Designing an antibody against a TusA family sulfurtransferase

The surface this antibody covers is a helix and a neighbouring strand on a sulfurtransferase TusA family protein from Caulobacteraceae. All structures here are predictions, and every change in binding comes from a computational model judging them, with nothing measured.

The target sequence: MAEITIDARGHRCPVPTLRLRRAMQEAEPGDILILHASDPMARIDVPHFLSDLPADLASVETAENGDLSFRIILTGRLR

The starting antibody variable domains: VH: EVQLLESGGGLVQPGGSLRLSCAASGFTFSSYAMNWVRQAPGKGLEWVSSIYSGGSLIYYADSVKGRFTISRDNSKNTLYLQMNSLRAEDTAVYYCAGSKNDLYIEVWGQGTTVTVSS VL: DIQMTQSPSSLSASVGDRVTITCRSSQRIYKLLNWYQQKPGKAPKLLIFVASNLQSGVPSRFRGSGSETDFTLTISGLQPEDSATYYCQQALTYTSTFGGGTKVEIK

Numbering is sequential along each chain, and antibody residues are marked heavy-chain or light-chain. At the start, heavy-chain CDR-H3 lies along the target's strand around Val60, CDR-H2 reaches its Glu64 loop, and the light chain covers its helix from Arg43 to His48. Each variant is compared with the parent sequence, the best design up to that point.

What does heavy-chain S53K do in CDR-H2? Computed binding goes up. Serine only grazes the target's Thr62 and Glu64, whereas the longer, positively charged lysine forms a salt bridge with its Glu61. That pairing probably explains the gain, and the substitution joins the parent sequence.

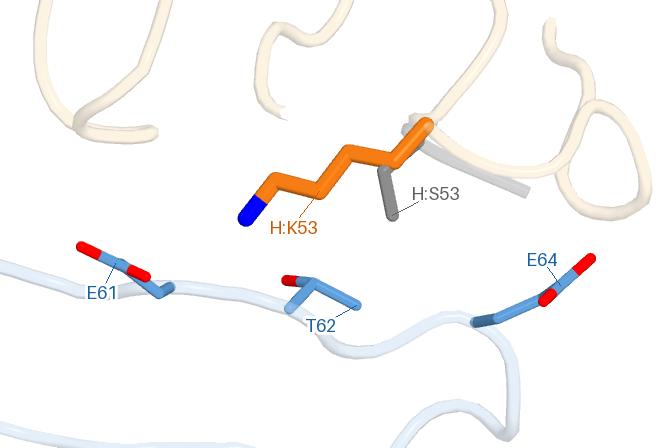
Heavy-chain S53K beside target Glu61, Thr62 and Glu64, with the old side chain gray, the new one orange and target residues blue. Each close-up shows one of several predicted models, with close polar atoms joined by dashes; the description keeps to bonds found in a majority of the models.

What about heavy-chain Y52N, L57F and L103F together with light-chain Y94R? Computed binding hardly moves, so the parent stays. In a shifted pose, heavy-chain Asn52 hydrogen-bonds to target Glu64, and heavy-chain Phe103 rests against target Arg43, Val60, Leu68 and Phe70. Meanwhile, light-chain Arg94 finds no lasting partner and heavy-chain Lys53 loses its salt bridge. Gains and losses may cancel.

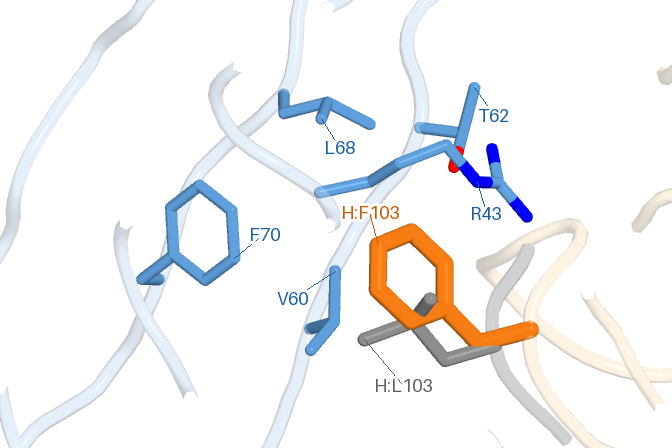
Heavy-chain L103F near target Arg43, Val60, Leu68 and Phe70, with the old binder laid onto the new pose.

How do heavy-chain G55L and D102H fare alongside light-chain R28K and Y94F? They come out far behind in the prediction. Heavy-chain Asp102 normally forms a salt bridge with target Arg43 and hydrogen-bonds to target Val60 and Thr62. Here the antibody docks differently, with heavy-chain His102 against target Glu3, Ile34 and Arg71. Losing the acid is a plausible cause, though the substitutions cannot be separated.

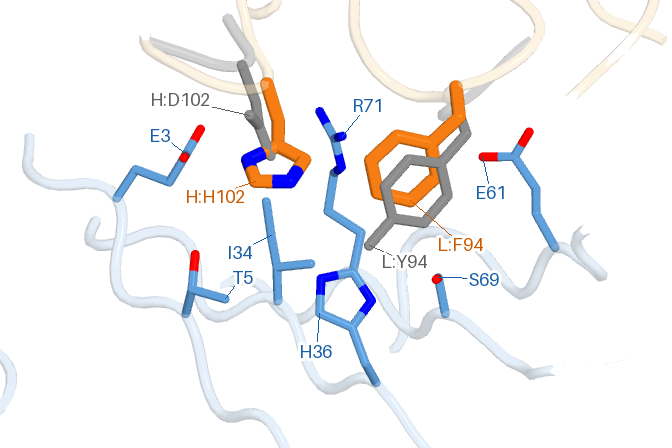
Heavy-chain D102H and light-chain Y94F near target Glu3, Ile34, Glu61 and Arg71, with the old binder laid onto the new pose.

What happens with light-chain L92V in CDR-L3? Computed binding goes down sharply. The backbone hydrogen bond to target Arg43 survives, but valine gives up leucine's contact with target Ile44, and some CDR-H3 hydrogen bonds to the strand disappear. The shorter side chain seems unable to reach this greasy spot on the helix.

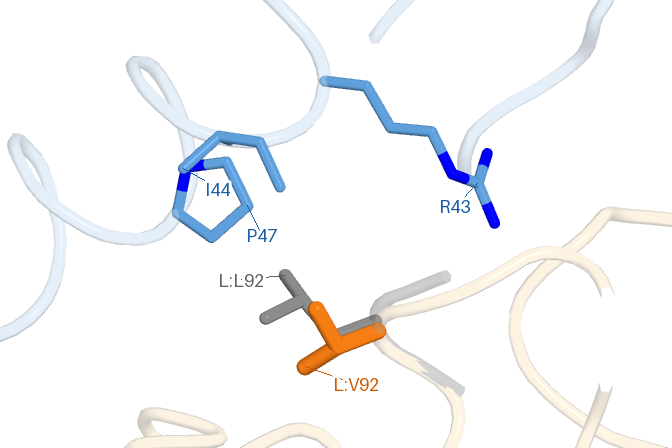
Light-chain L92V beside target Arg43, Ile44 and Pro47.

And heavy-chain Y52D, G54R, S56R and D102E as a group? The predicted effect is strongly negative. The parent touches target Thr62 and Glu64 through the CDR-H2 positions and Arg43 through heavy-chain Asp102, but the variant has no reliably modelled placement. This result alone cannot single out a cause.

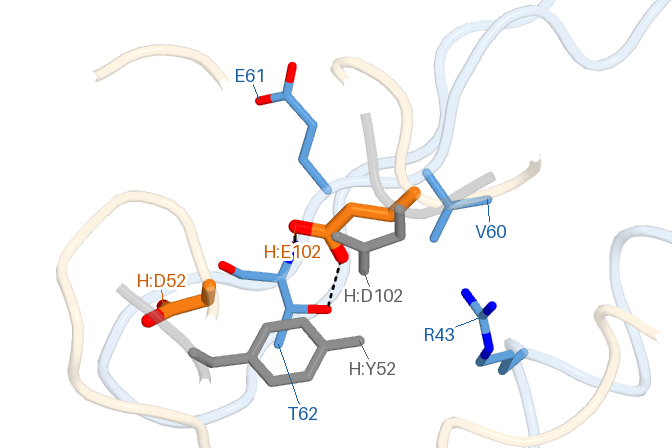
Heavy-chain D102E and Y52D with target Arg43, Val60, Glu61 and Thr62.

What does heavy-chain D102N do by itself? It lands far behind in the prediction, with no dependable docking arrangement. Asparagine is about the size of aspartate and can still hydrogen-bond, but it is neutral and cannot form the salt bridge with target Arg43. The negative charge appears central here.

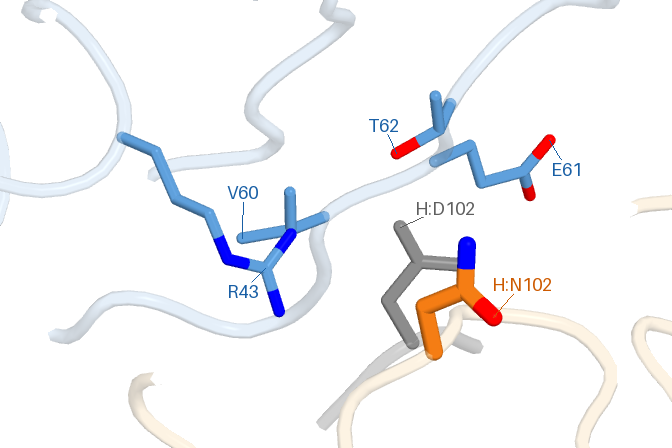
Heavy-chain D102N near target Arg43, Val60 and Thr62, with the variant laid onto the earlier design's pose.

How does light-chain Y30F play out in CDR-L1? Computed binding goes up, and it is carried forward. Removing the hydroxyl gives up a hydrogen bond to target His48, but the ring extends its contact from target Pro47 and His48 to Ile44 and Ser51. Broader coverage of the helix may outweigh that loss and the loss of some CDR-H3 hydrogen bonds.

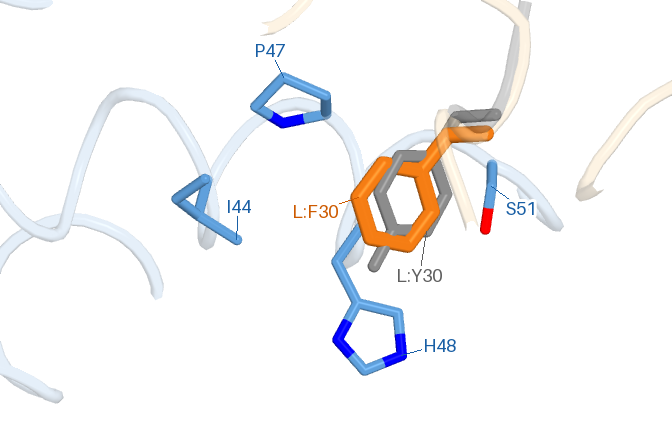
Light-chain Y30F against target Ile44, Pro47, His48 and Ser51.

What about heavy-chain K100V in CDR-H3? The predicted effect is large and negative. Lysine and valine both only brush target Glu61, so direct contacts explain little, although heavy-chain Lys53 and Asp102 each lose a contact. Perhaps the positive charge helps near that glutamate, or the branched valine alters the loop's shape.

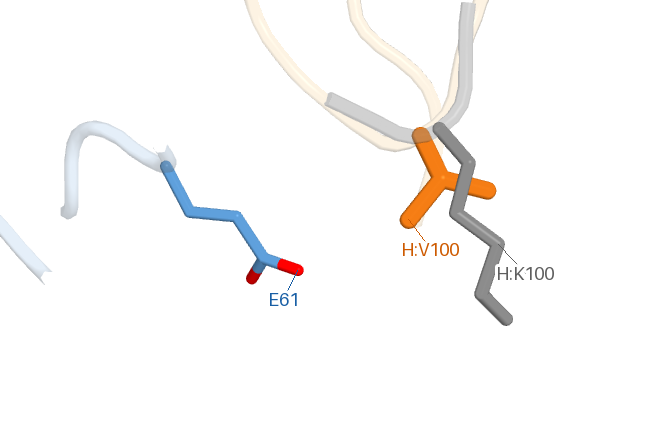
Heavy-chain K100V beside target Glu61.

Now what happens if heavy-chain K53S restores the original serine? Computed binding goes down steeply. The salt bridge to target Glu61 and a backbone hydrogen bond to target Glu64 both vanish. Together with the forward substitution, this supports a real preference in the predictions for lysine here.

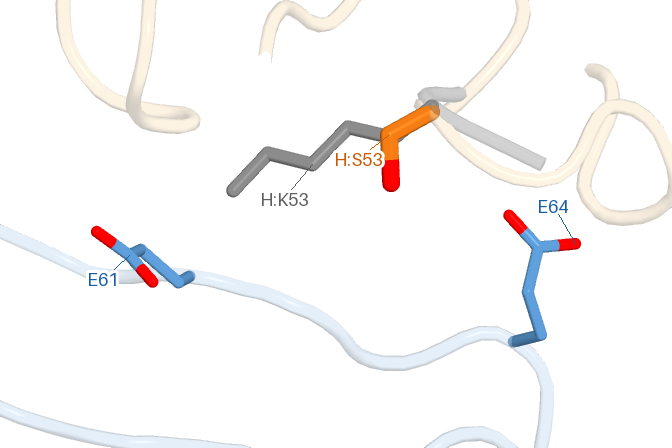
Heavy-chain K53S near target Glu61 and Glu64.

How does heavy-chain Y52D fare alone? It comes out well behind in the prediction, and the complex becomes uncertain. Tyrosine leans on target Thr62, while aspartate brings negative charge toward an acidic stretch. Since neutral asparagine was tolerated in a combination, repulsion is a likelier explanation than loss of the ring. This substitution could also account for the earlier group that contained it.

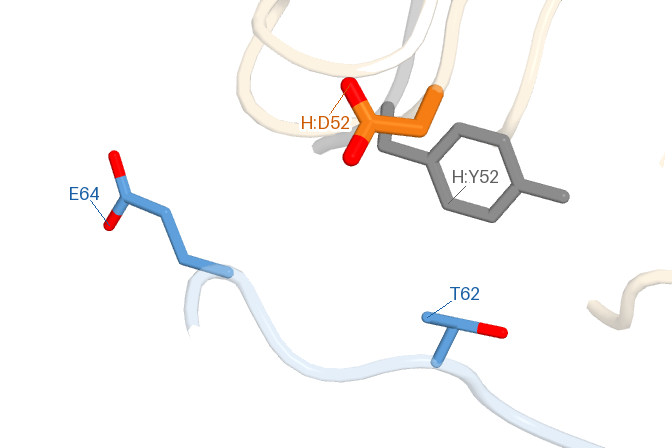
Heavy-chain Y52D near target Thr62 and Glu64.

What does heavy-chain L103Y do? Computed binding drops a long way, with no trustworthy placement of the antibody. Leucine sits against target Ser59 and Val60. Phenylalanine was accommodated amid other substitutions and a shifted pose, so the trouble may be tyrosine's polar hydroxyl in a greasy site as much as its bulk.

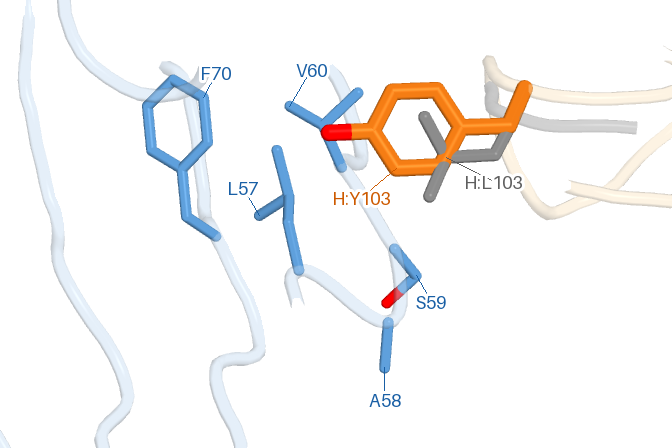
Heavy-chain L103Y by target Leu57, Ser59, Val60 and Phe70.

And light-chain F30I? The predicted effect is heavily negative. Isoleucine keeps contact with target Pro47 and His48 but misses Ile44 and Ser51, and light-chain Leu92 also slips off target Ile44. Being hydrophobic is apparently not enough, as a broad ring covers more of this helix.

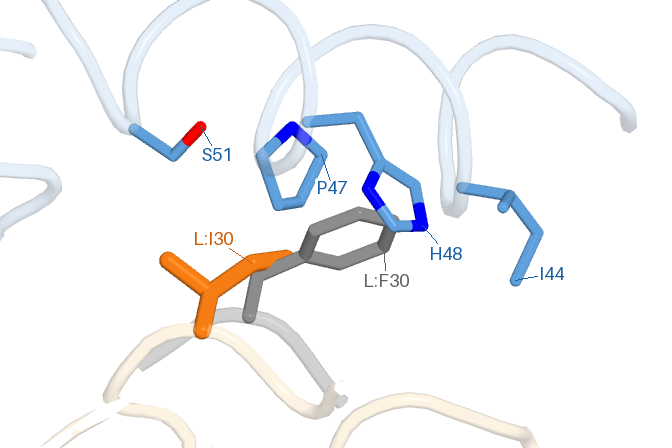
Light-chain F30I against target Ile44, Pro47, His48 and Ser51.

What comes of heavy-chain D102E with light-chain F30Y, L32A and A91G? Computed binding goes up substantially, and all four enter the parent sequence. Heavy-chain Glu102 keeps the salt bridge to target Arg43 and adds packing and a backbone hydrogen bond at target Thr62. Heavy-chain Lys100 now forms a salt bridge with target Glu61.

Light-chain Tyr30 settles against target Pro47, Leu50, Ser51 and Leu57, hydrogen-bonding to the Leu57 backbone. Light-chain Ala32 gives up leucine's contact with target Pro47, and Gly91, like alanine before it, scarcely meets the target. These smaller residues may make room for the new arrangement, but the credit belongs to the group.

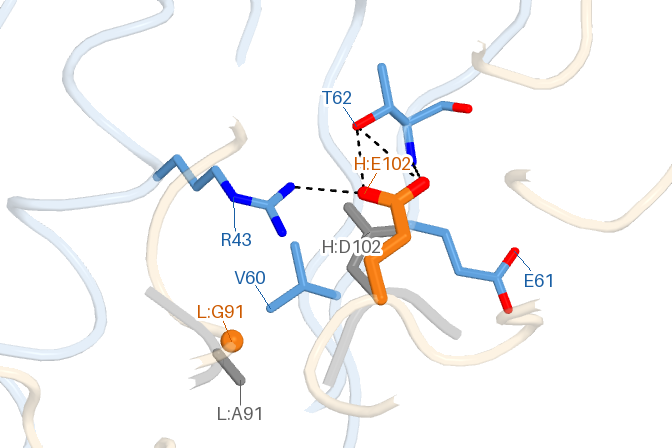
Heavy-chain D102E and light-chain A91G near target Arg43, Val60, Glu61 and Thr62.

From there, what does light-chain Y30S do? It comes out behind in the prediction. Serine hydrogen-bonds to target Ser51 and the Pro47 backbone but leaves Leu50 and Leu57 untouched. Light-chain Lys31 also loses its salt bridge to target Asp56, and light-chain Arg28 loses hydrogen bonds to the helix. The new polar contacts seem a poor trade for the ring.

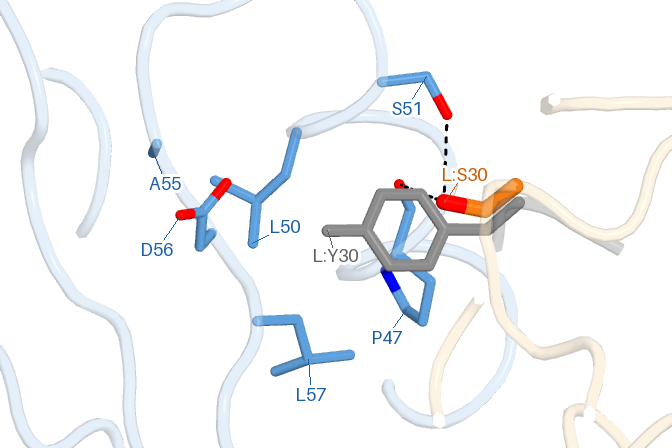
Light-chain Y30S near target Pro47, Leu50, Ser51, Asp56 and Leu57.

What about heavy-chain K53S and E102D with light-chain G91A and T95V? Computed binding goes down severely, and no convincing complex is modelled. The variant removes a lysine paired with target Glu61 and shortens the acid facing target Arg43, while the light-chain positions had little or no contact. K53S was costly alone and is a likely contributor, but the others' shares are unknown.

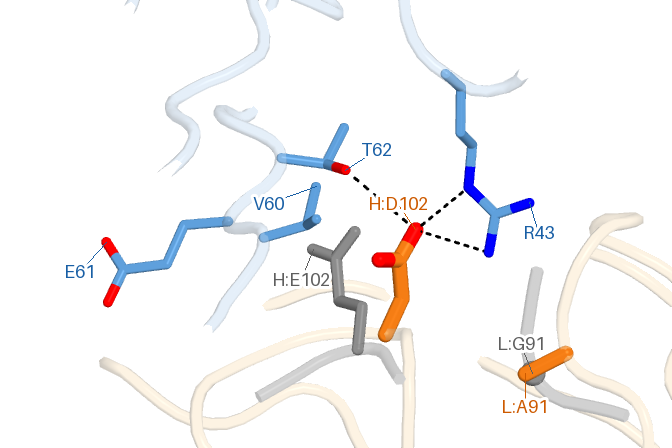
Heavy-chain E102D and light-chain G91A with target Arg43, Val60, Glu61 and Thr62.

How does light-chain Y30F fare in the current parent? This time the predicted effect is negative. Phenylalanine contacts target Pro47, His48 and Ser51, giving up Leu50, Leu57 and the hydrogen bond to the Leu57 backbone. The light-chain Lys31 salt bridge goes too. The substitution that helped earlier now hurts, probably because the remodelled surroundings give tyrosine's hydroxyl a better partner.

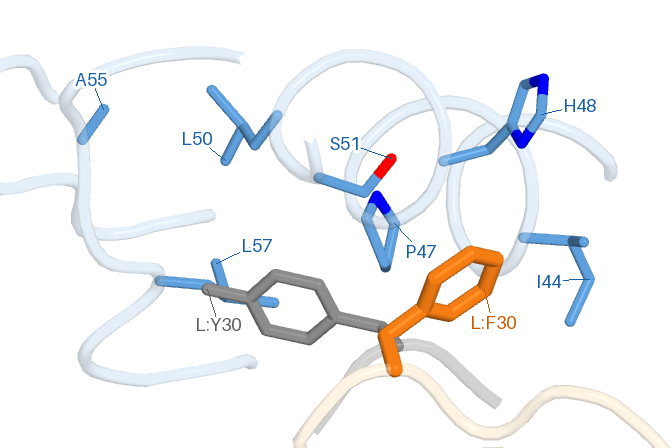
Light-chain Y30F near target Pro47, His48, Leu50, Ser51 and Leu57.

What happens with heavy-chain S56R alone? It falls far behind in the prediction, with the antibody's position left uncertain. Serine only skims target Glu64, and arginine might seem a natural partner for that acid. The contacts do not explain the result, though the bulky side chain may crowd the CDR-H2 turn.

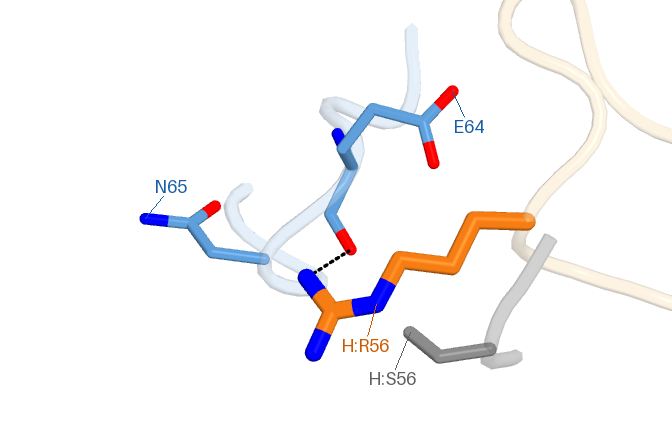
Heavy-chain S56R near target Glu64 and Asn65.

And light-chain Y94N? Computed binding is essentially unchanged, so the parent stays. Asparagine still rests on target Arg43 but loses tyrosine's packing and hydrogen bond with target Thr62, which heavy-chain Tyr52 now touches. That exchange may compensate, and the ring appears dispensable.

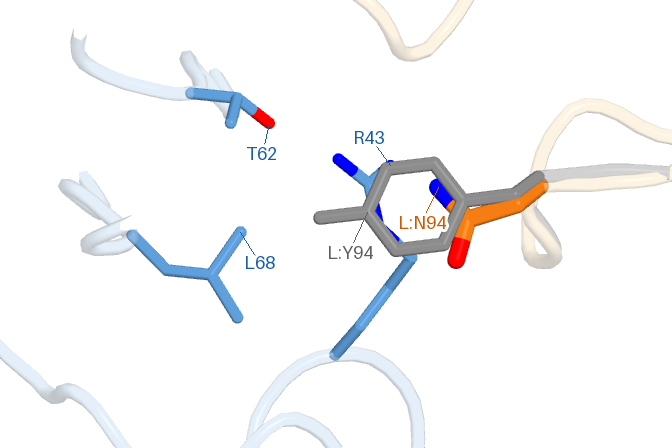
Light-chain Y94N near target Arg43, Thr62 and Leu68.

The best design overall carries heavy-chain S53K and D102E and light-chain L32A and A91G, with light-chain Tyr30 back as it began. Its computed binding is far above the starting antibody's, and its interface is confidently predicted.

Its sequence: VH: EVQLLESGGGLVQPGGSLRLSCAASGFTFSSYAMNWVRQAPGKGLEWVSSIYKGGSLIYYADSVKGRFTISRDNSKNTLYLQMNSLRAEDTAVYYCAGSKNELYIEVWGQGTTVTVSS VL: DIQMTQSPSSLSASVGDRVTITCRSSQRIYKALNWYQQKPGKAPKLLIFVASNLQSGVPSRFRGSGSETDFTLTISGLQPEDSATYYCQQGLTYTSTFGGGTKVEIK

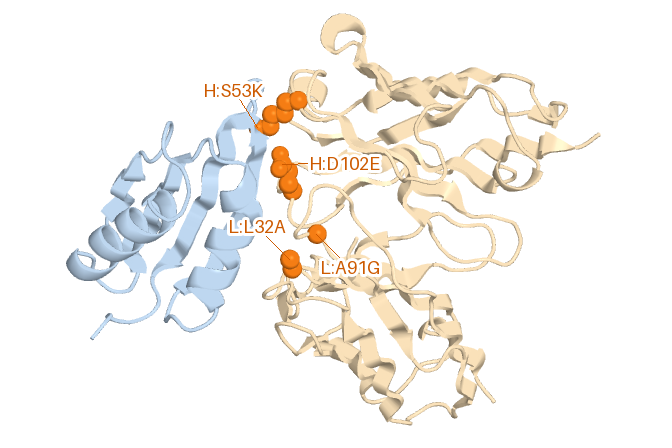
The final complex, with the target pale blue, the binder pale orange and side chains that differ from the start as orange spheres.

So what does this target want? Along its strand, the predictions favor complementary charges: an acid at heavy-chain 102 for target Arg43, glutamate in the best design, and lysines at heavy-chain 53 and 100 facing target Glu61. Heavy-chain Asn101 hydrogen-bonds to the strand's backbone, and heavy-chain Leu103 supplies nonpolar contact around target Val60.

On the helix, the predictions favor leucine at light-chain 92 to reach target Ile44 and an aromatic ring at light-chain 30 over target Pro47. Tyrosine is preferred there when it can reach the target's Leu57 backbone, as it does in the design with small residues at light-chain 32 and 91. Light-chain 94 is more forgiving.

The predictions argue against neutralizing heavy-chain 102, removing either heavy-chain lysine, or shrinking light-chain 30 or 92. They also disfavor aspartate at heavy-chain 52, arginine at heavy-chain 56 and tyrosine at heavy-chain 103.